# Side-chain swaps in a nanobody modelled against a Brevundimonas antidote protein

The starting design was a 121-residue nanobody (VHH) modelled on a largely helical surface of its target, a putative addiction module antidote protein from Brevundimonas. None of these nanobodies was made or assayed, so every structure and outcome is a prediction.

Target sequence: MSGLGITIFDPAEALTDPECMAAYVDVVAEEAGDDAGEILGALGIAVRASGSATAVAMRAGLTLEELETALAKGAEPSFEAVLKIARGLGIRIRFAAKNDVRTGKGYG

Starting design: QVQLVESGGGMVQPGGSLRLSCAASGFRFSFSVMHWVRRAPGKGPEWVSVIFPMGIFISYADSVEGRFTISRDNAKNTLYLQMNSLKPEDTALYYCAKEDNRVLSGEIDYWGQGTQVTVSS

The predicted pose of the binder on its target:
Amino acid sequence: MSGLGITIFDPAEALTDPECMAAYVDVVAEEAGDDAGEILGALGIAVRASGSATAVAMRAGLTLEELETALAKGAEPSFEAVLKIARGLGIRIRFAAKNDVRTGKGYG
Amino acid sequence: QVQLVESGGGMVQPGGSLRLSCAASGFRFSFSVMHWVRRAPGKGPEWVSVIFPMGIFISYADSVEGRFTISRDNAKNTLYLQMNSLKPEDTALYYCAKEDNRVLSGEIDYWGQGTQVTVSS
Repeated sequence: MSGLGITIFDPAEALTDPECMAAYVDVVAEEAGDDAGEILGALGIAVRASGSATAVAMRAGLTLEELETALAKGAEPSFEAVLKIARGLGIRIRFAAKNDVRTGKGYG
Repeated sequence: QVQLVESGGGMVQPGGSLRLSCAASGFRFSFSVMHWVRRAPGKGPEWVSVIFPMGIFISYADSVEGRFTISRDNAKNTLYLQMNSLKPEDTALYYCAKEDNRVLSGEIDYWGQGTQVTVSS
């Protein structure tokens, strides 16, 4: 069903709220563990939901081809590329302590 | 292993309603882009609707917009399609489908077996 990508960019209003995008990526990152591919997948989904991968690429300072390459299956983009993609989406990366790990109740 | 199991199909009269369900397992349902696709007798597959994780994007084929509503319940790993104002041309085998979320173009990698919807007098 390769033609289904056309409906992702349906001209019906594709509104993207950066706060919702950030929340989505945060949820995936919290549960991805060591799987960077899950996090990259989440960024790819956010790009598609924005309705314009070209606009995201431009704001990120990337060509569309560079954006697509960074988010391709099996890609290993630099951390700098990830930061640029996030900027293009209108979100930024913050680091937070992992409360479950930090509670340290496993003295045993 | 990925499994998608559709249910809720049946026979209804024109103007009626049905709610389809798709029980998902074997992958992180809540992080996945999910679709409904249908195949009418003697025709190829027709895309019906898509829902992105957290509902950040939802879209419908023109033929069903305003009558069908896609939704998901991540706690139950279940995808839904509420179908209202059904017409004979909605008669089809309805499939739940999952994207490979690492392909930017949105390629489907798994399908269910489908549930039959028949709209006739």

Residues are numbered sequentially along each chain, without an antibody scheme, and belong to the binder unless marked as the target's.

CDR2 presented a hydrophobic face, with F52 against target I45, R48 and A49, P53 and M54 against target Y24, and I56 against target A49. In CDR1, R28 and F31 met target E31. CDR3 formed salt bridges from E99, D100 and R102 to target R48, K73 and D35, respectively, while L104 lay against target G44, V47, R48 and E68. Each step below was compared with its parent, the best design up to that point.

## 1. F52H+P53V

The calculation disfavored F52H+P53V. In the parent, F52 covered target I45, R48 and A49, and P53 lay against target Y24 and I45. The variant could not be placed reliably. A more polar ring at 52 or the loss of proline's backbone restraint may have been responsible, but the swaps were not separated.

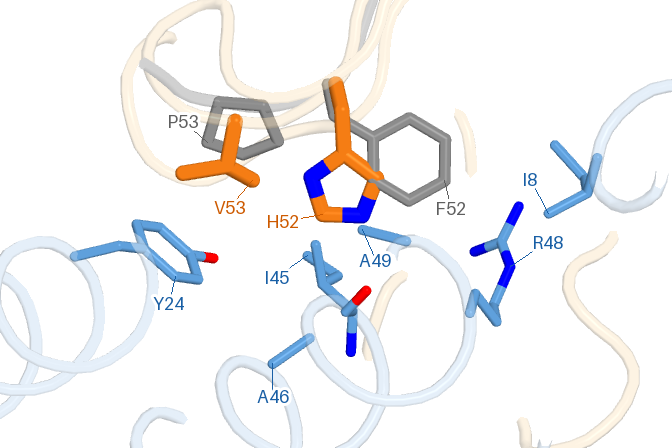
F52H+P53V laid onto the parent's pose near target Y24, I45, R48 and A49, with old side chains gray, new ones orange and target residues blue. Only one of the repeated predictions is pictured each time, with dashes for its possible hydrogen bonds; the text goes by what most predictions agree on, which may be fewer bonds.

## 2. P53I+I56M

P53I+I56M was disfavored. It put a bulkier, branched residue where proline had met target Y24 and I45, and a flexible one where isoleucine had met target A49. No dependable pose emerged to show which change mattered.

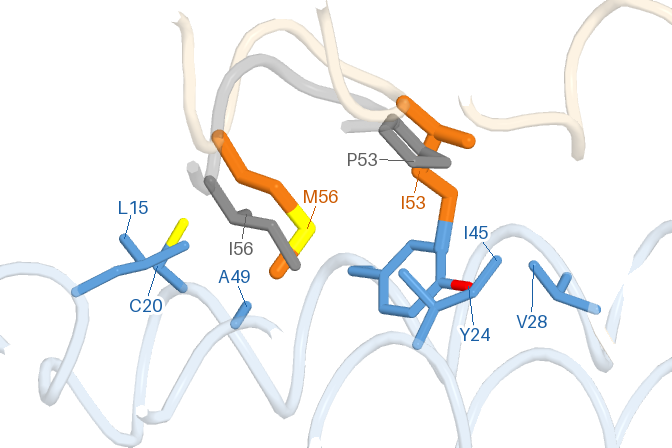
P53I+I56M beside target C20, Y24, I45 and A49.

## 3. D100S

On its own, D100S was disfavored by the calculation. The aspartate had formed a salt bridge with target K73, which a neutral serine cannot reproduce. Losing that charge pair is a plausible cause, although the variant's placement was uncertain.

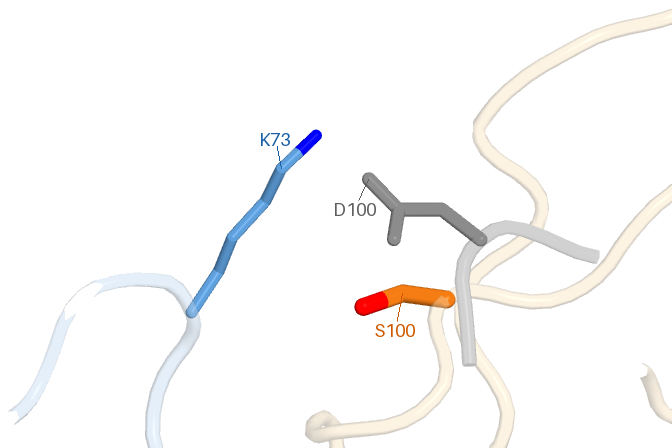
D100S beside target K73.

## 4. F31L

F31L made little difference, and the parent was kept. Leucine retained the backbone hydrogen bond to target Y24 but gave up the ring's packing against target V28 and E31. Elsewhere, R28 lost its hydrogen bond to target E31, while I56 reached target C20 and R102 paired with target E38, perhaps in compensation.

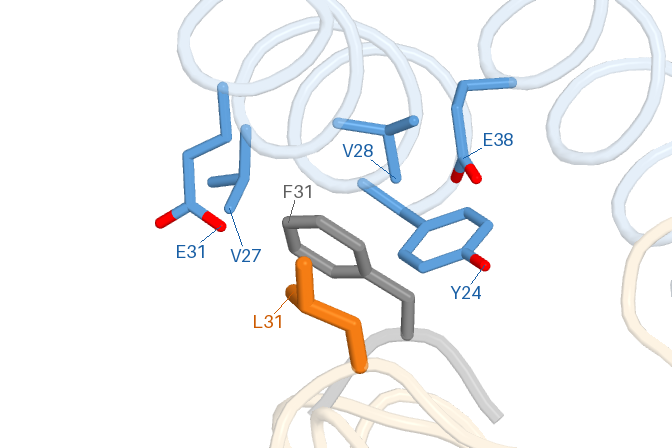
F31L among target Y24, V27, V28 and E31.

## 5. I56L+I108M

The calculation favored I56L+I108M, which became the parent. Whereas I56 had rested only on target A49, leucine also reached target C20 and Y24. Position 108 merely grazed the target before and after. M54 gained contact with target V27, and R102 exchanged its salt bridge to target D35 for hydrogen bonds to the backbone of target L71 and A72. Leucine branches farther from the backbone and may fit this hydrophobic patch better, though this step did not isolate it.

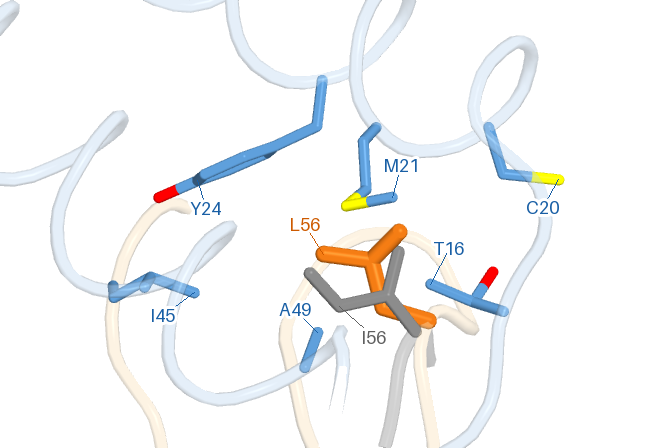
I56L among target C20, M21, Y24 and A49.

## 6. R28K

R28K came out about level with the parent and was not retained. Arginine had hydrogen-bonded to the backbone of target E31 and paired with target E38, whereas lysine only brushed target E31. New packing elsewhere, including W47 on target I6 and L104 on target R48, may have offset the loss.

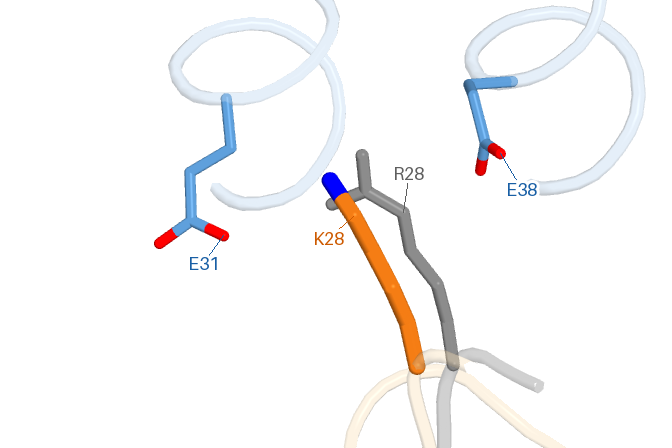
R28K beside target E31 and E38.

## 7. F52R

F52R was strongly disfavored. In this parent, the phenyl ring sat among target F9, I45, R48 and A49. The variant had no trustworthy pose, but arginine would bring a positive charge into a mostly nonpolar site beside target R48, probably a poor match.

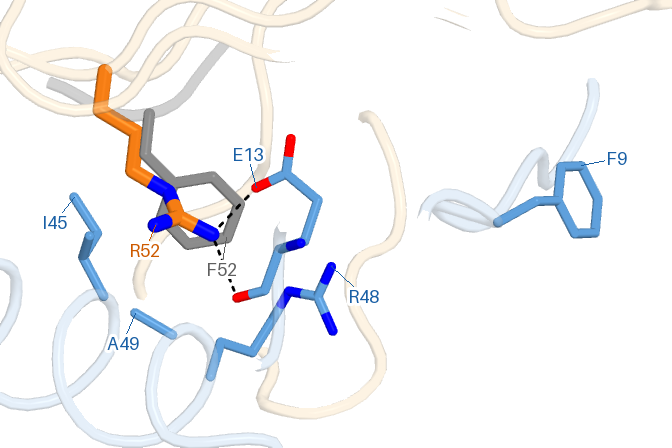
F52R among target F9, I45, R48 and A49.

## 8. F52P

The calculation also strongly disfavored F52P and found no convincing placement for it. Proline is too compact to span target F9, I45, R48 and A49 as the ring had, and next to P53 it could distort CDR2. Nonpolar character alone appeared insufficient here.

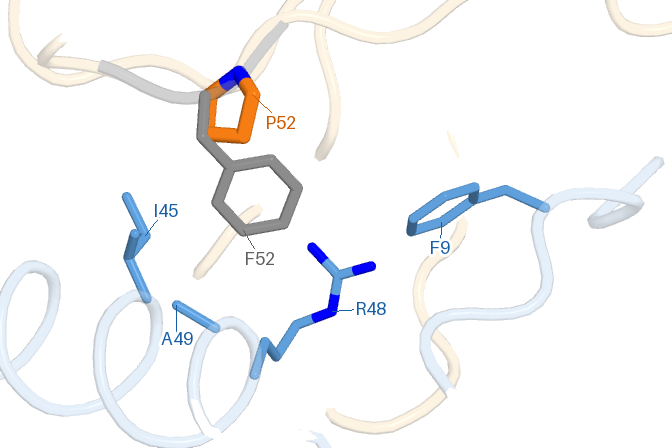
F52P laid onto the parent's pose, with target F9, I45, R48 and A49.

## 9. L56D+S59I

L56D+S59I was heavily disfavored, and its pose was unresolved. L56 had nestled against target C20, Y24 and A49, while S59 only skimmed target F9. Burying a carboxylate in leucine's hydrophobic site seems the likelier cost, although the bulkier residue at 59 could have contributed.

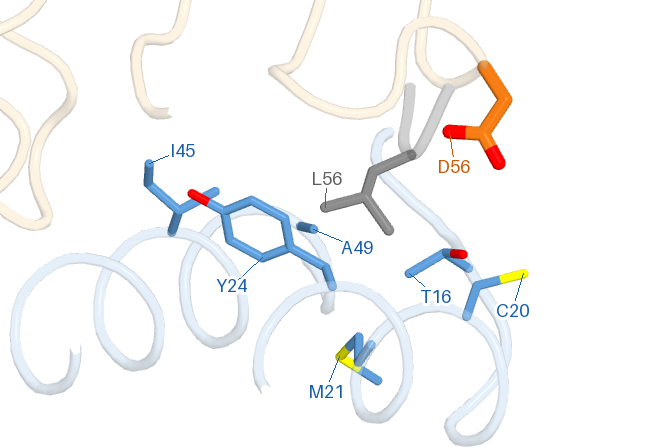
L56D laid onto the parent's pose, with target C20, Y24 and A49.

## 10. F57G+R102D

The calculation was roughly indifferent to F57G+R102D, so the parent stayed. Glycine gave up packing against target F9, E13 and A14 and scarcely reached target T16. Aspartate made no lasting contact where arginine had engaged target L71, A72 and K73, and L104 lost its backbone hydrogen bond to target R48. The contacts do not explain why these losses cost so little.

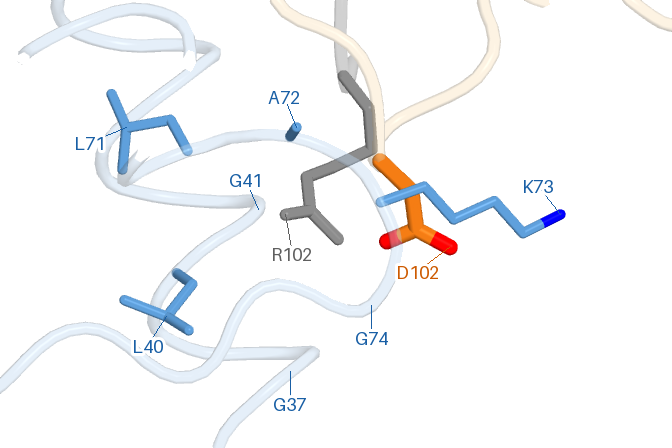
R102D near target G37, L71, A72 and K73.

## 11. P53A

P53A was neither favored nor disfavored and was not carried forward. Alanine kept contact with target Y24 but left target I45, and the pose shifted. R28 gained a salt bridge to target D35, while F31 lost its hydrogen bond to target Y24 and reached target A32 and E38. A small residue thus seemed acceptable in place of proline.

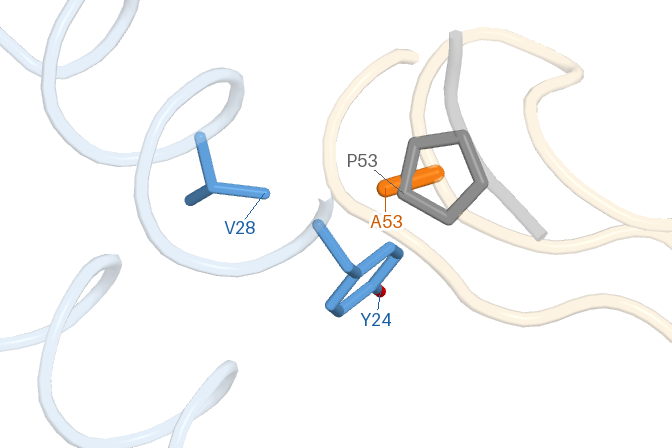
P53A near target Y24 and V28, with the parent laid onto the new pose.

## 12. V50T

V50T was strongly disfavored by the calculation. Valine had leaned on target F9, and the variant's contacts could not be established. Threonine has nearly the same shape but replaces a methyl group with a hydroxyl, which suggests that polarity was unwelcome, either against the target's ring or within the nanobody itself.

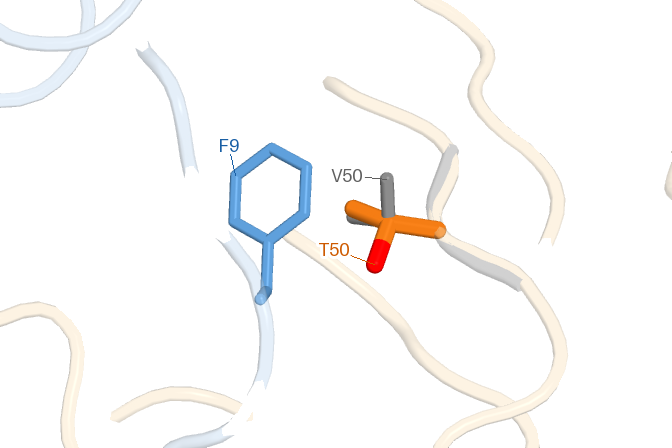
V50T laid onto the parent's pose beside target F9.

## 13. L104F

L104F was favored and entered the parent. Phenylalanine kept leucine's contacts with target G44, V47, E68 and L71 and added packing against target R48, although the backbone hydrogen bond to that residue disappeared. Target G44 has no side chain and probably leaves a hollow that a broad ring fills better. R102 also regained its salt bridge to target D35 while losing its hydrogen bonds to target L71 and A72.

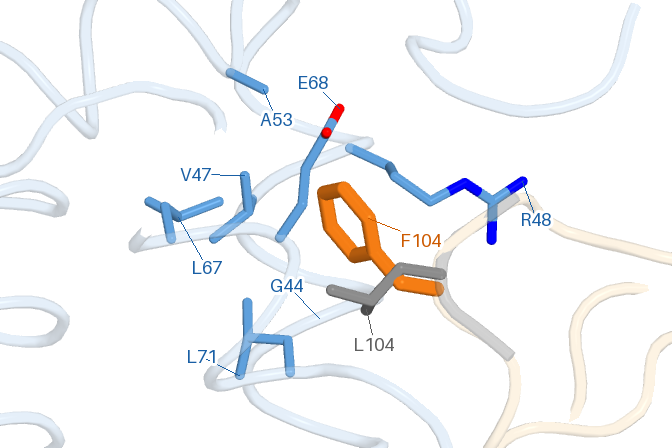
L104F among target G44, V47, R48, E68 and L71, with the previous parent laid onto the new pose.

## 14. F104I

The calculation strongly disfavored F104I. Isoleucine touched target R48 and L71 and restored the backbone hydrogen bond, but lost target G44, V47 and E68. The pose shifted, separating N101 from target I45 and breaking a backbone hydrogen bond from L56 to target T16. A side chain branched close to the backbone apparently covered this site poorly.

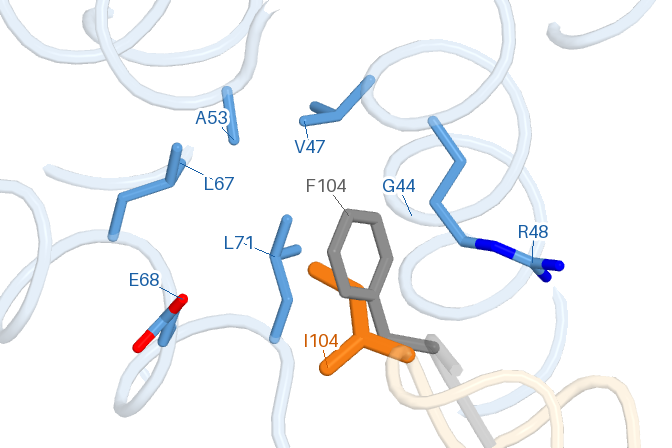
F104I among target G44, V47, R48, E68 and L71.

## 15. P53M+V103S

Together, P53M+V103S were strongly disfavored, with no reliable model of the complex. Methionine may have crowded proline's place against target Y24 and I45, or serine may have forfeited valine's packing against target K73. Neither swap was examined alone.

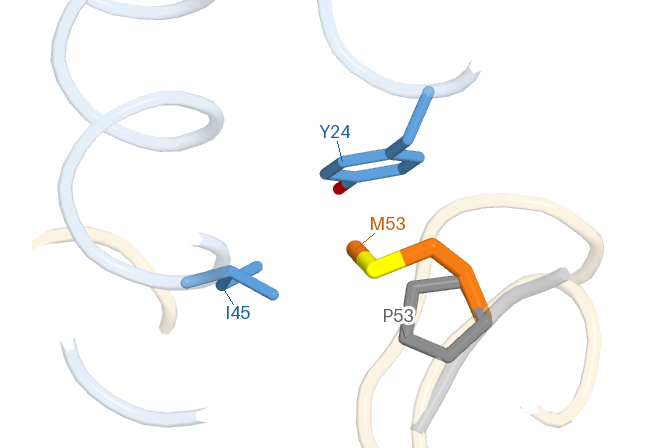
P53M laid onto the parent's pose beside target Y24 and I45.

## 16. S105Q

S105Q was favored by the calculation and carried forward. Serine had made no persistent target contact, and glutamine only grazed target R48. Elsewhere, F104 gained a backbone hydrogen bond to target R48 and F57 reached target A49, while R28 lost its salt bridge to target E38. The benefit may therefore have been indirect, through the seating of the loops.

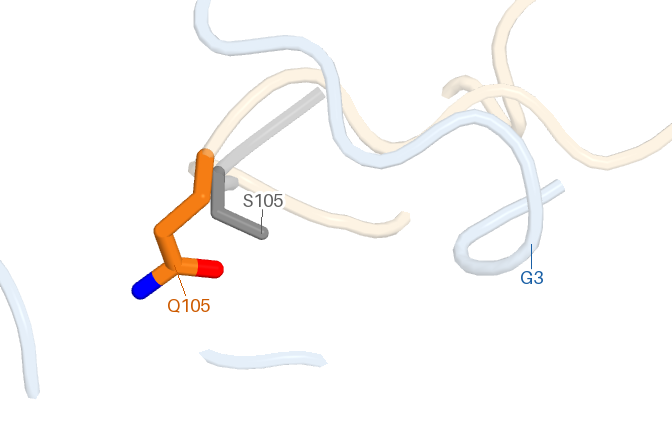
S105Q shown with target G3.

## 17. M108I

Restoring isoleucine with M108I left the prediction essentially unchanged, and the parent kept methionine. Neither residue held a steady contact with the target. This suggests that I56L supplied the gain in step 5, although the surrounding sequence had since changed.

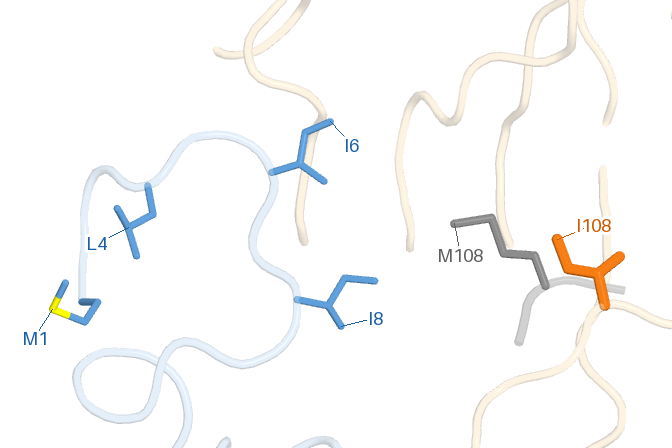
M108I shown with target M1, L4, I6 and I8.

## 18. F104E

F104E was strongly disfavored and could not be positioned with confidence. It removed the ring that had covered target G44, V47, R48, E68 and L71. A carboxylate there would probably be costly to bury and could repel target E68.

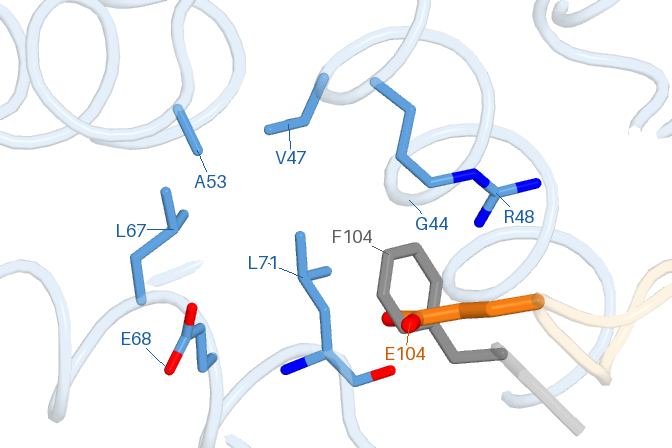
F104E among target G44, V47, R48, E68 and L71.

## 19. F104L

The calculation disfavored F104L, so phenylalanine stayed. Leucine still met target G44, E68 and L71 but no longer engaged target V47 or R48, and F57 lost target A49. This agreed with step 13 and again pointed to the ring's wider coverage.

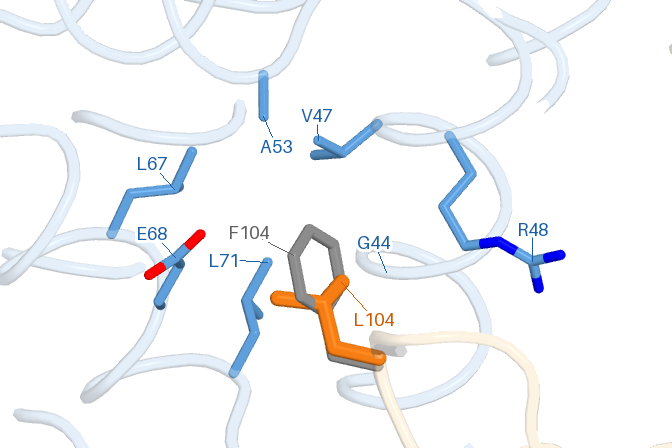
F104L among target G44, V47, R48, E68 and L71.

## The final design

The best design came from step 16 and carried I56L+L104F+S105Q+I108M. The calculation strongly favored it over the start, and its interface was predicted with moderate confidence.

Final sequence: QVQLVESGGGMVQPGGSLRLSCAASGFRFSFSVMHWVRRAPGKGPEWVSVIFPMGLFISYADSVEGRFTISRDNAKNTLYLQMNSLKPEDTALYYCAKEDNRVFQGEMDYWGQGTQVTVSS

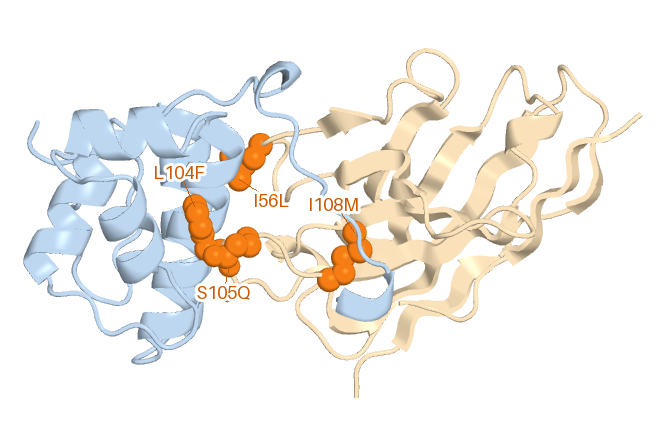
The final complex, with the target pale blue, the binder pale orange and side chains that differ from the start as orange spheres.

## What the target wants from a binder

The predictions favored well-fitted hydrophobic side chains on the target's helices: phenylalanine at 52 over target I45, R48 and A49, leucine at 56 against target C20, Y24 and A49, and phenylalanine at 104 over target G44, V47 and L71. Around these, they preferred valine to threonine at 50, aspartate to serine at 100 opposite target K73, and glutamine to serine at 105. Position 53 accepted proline or alanine, while larger residues were disfavored in pairs that left their own effect uncertain.

The swaps tried at 28, 31 and 108, and at 57 and 102 together, changed little, so a modelled contact did not always mark an important position. For predicted binding, the changes to avoid were replacing the rings at 52 or 104, adding polarity at 50, removing the charge at 100 and, probably, placing a charge at 56.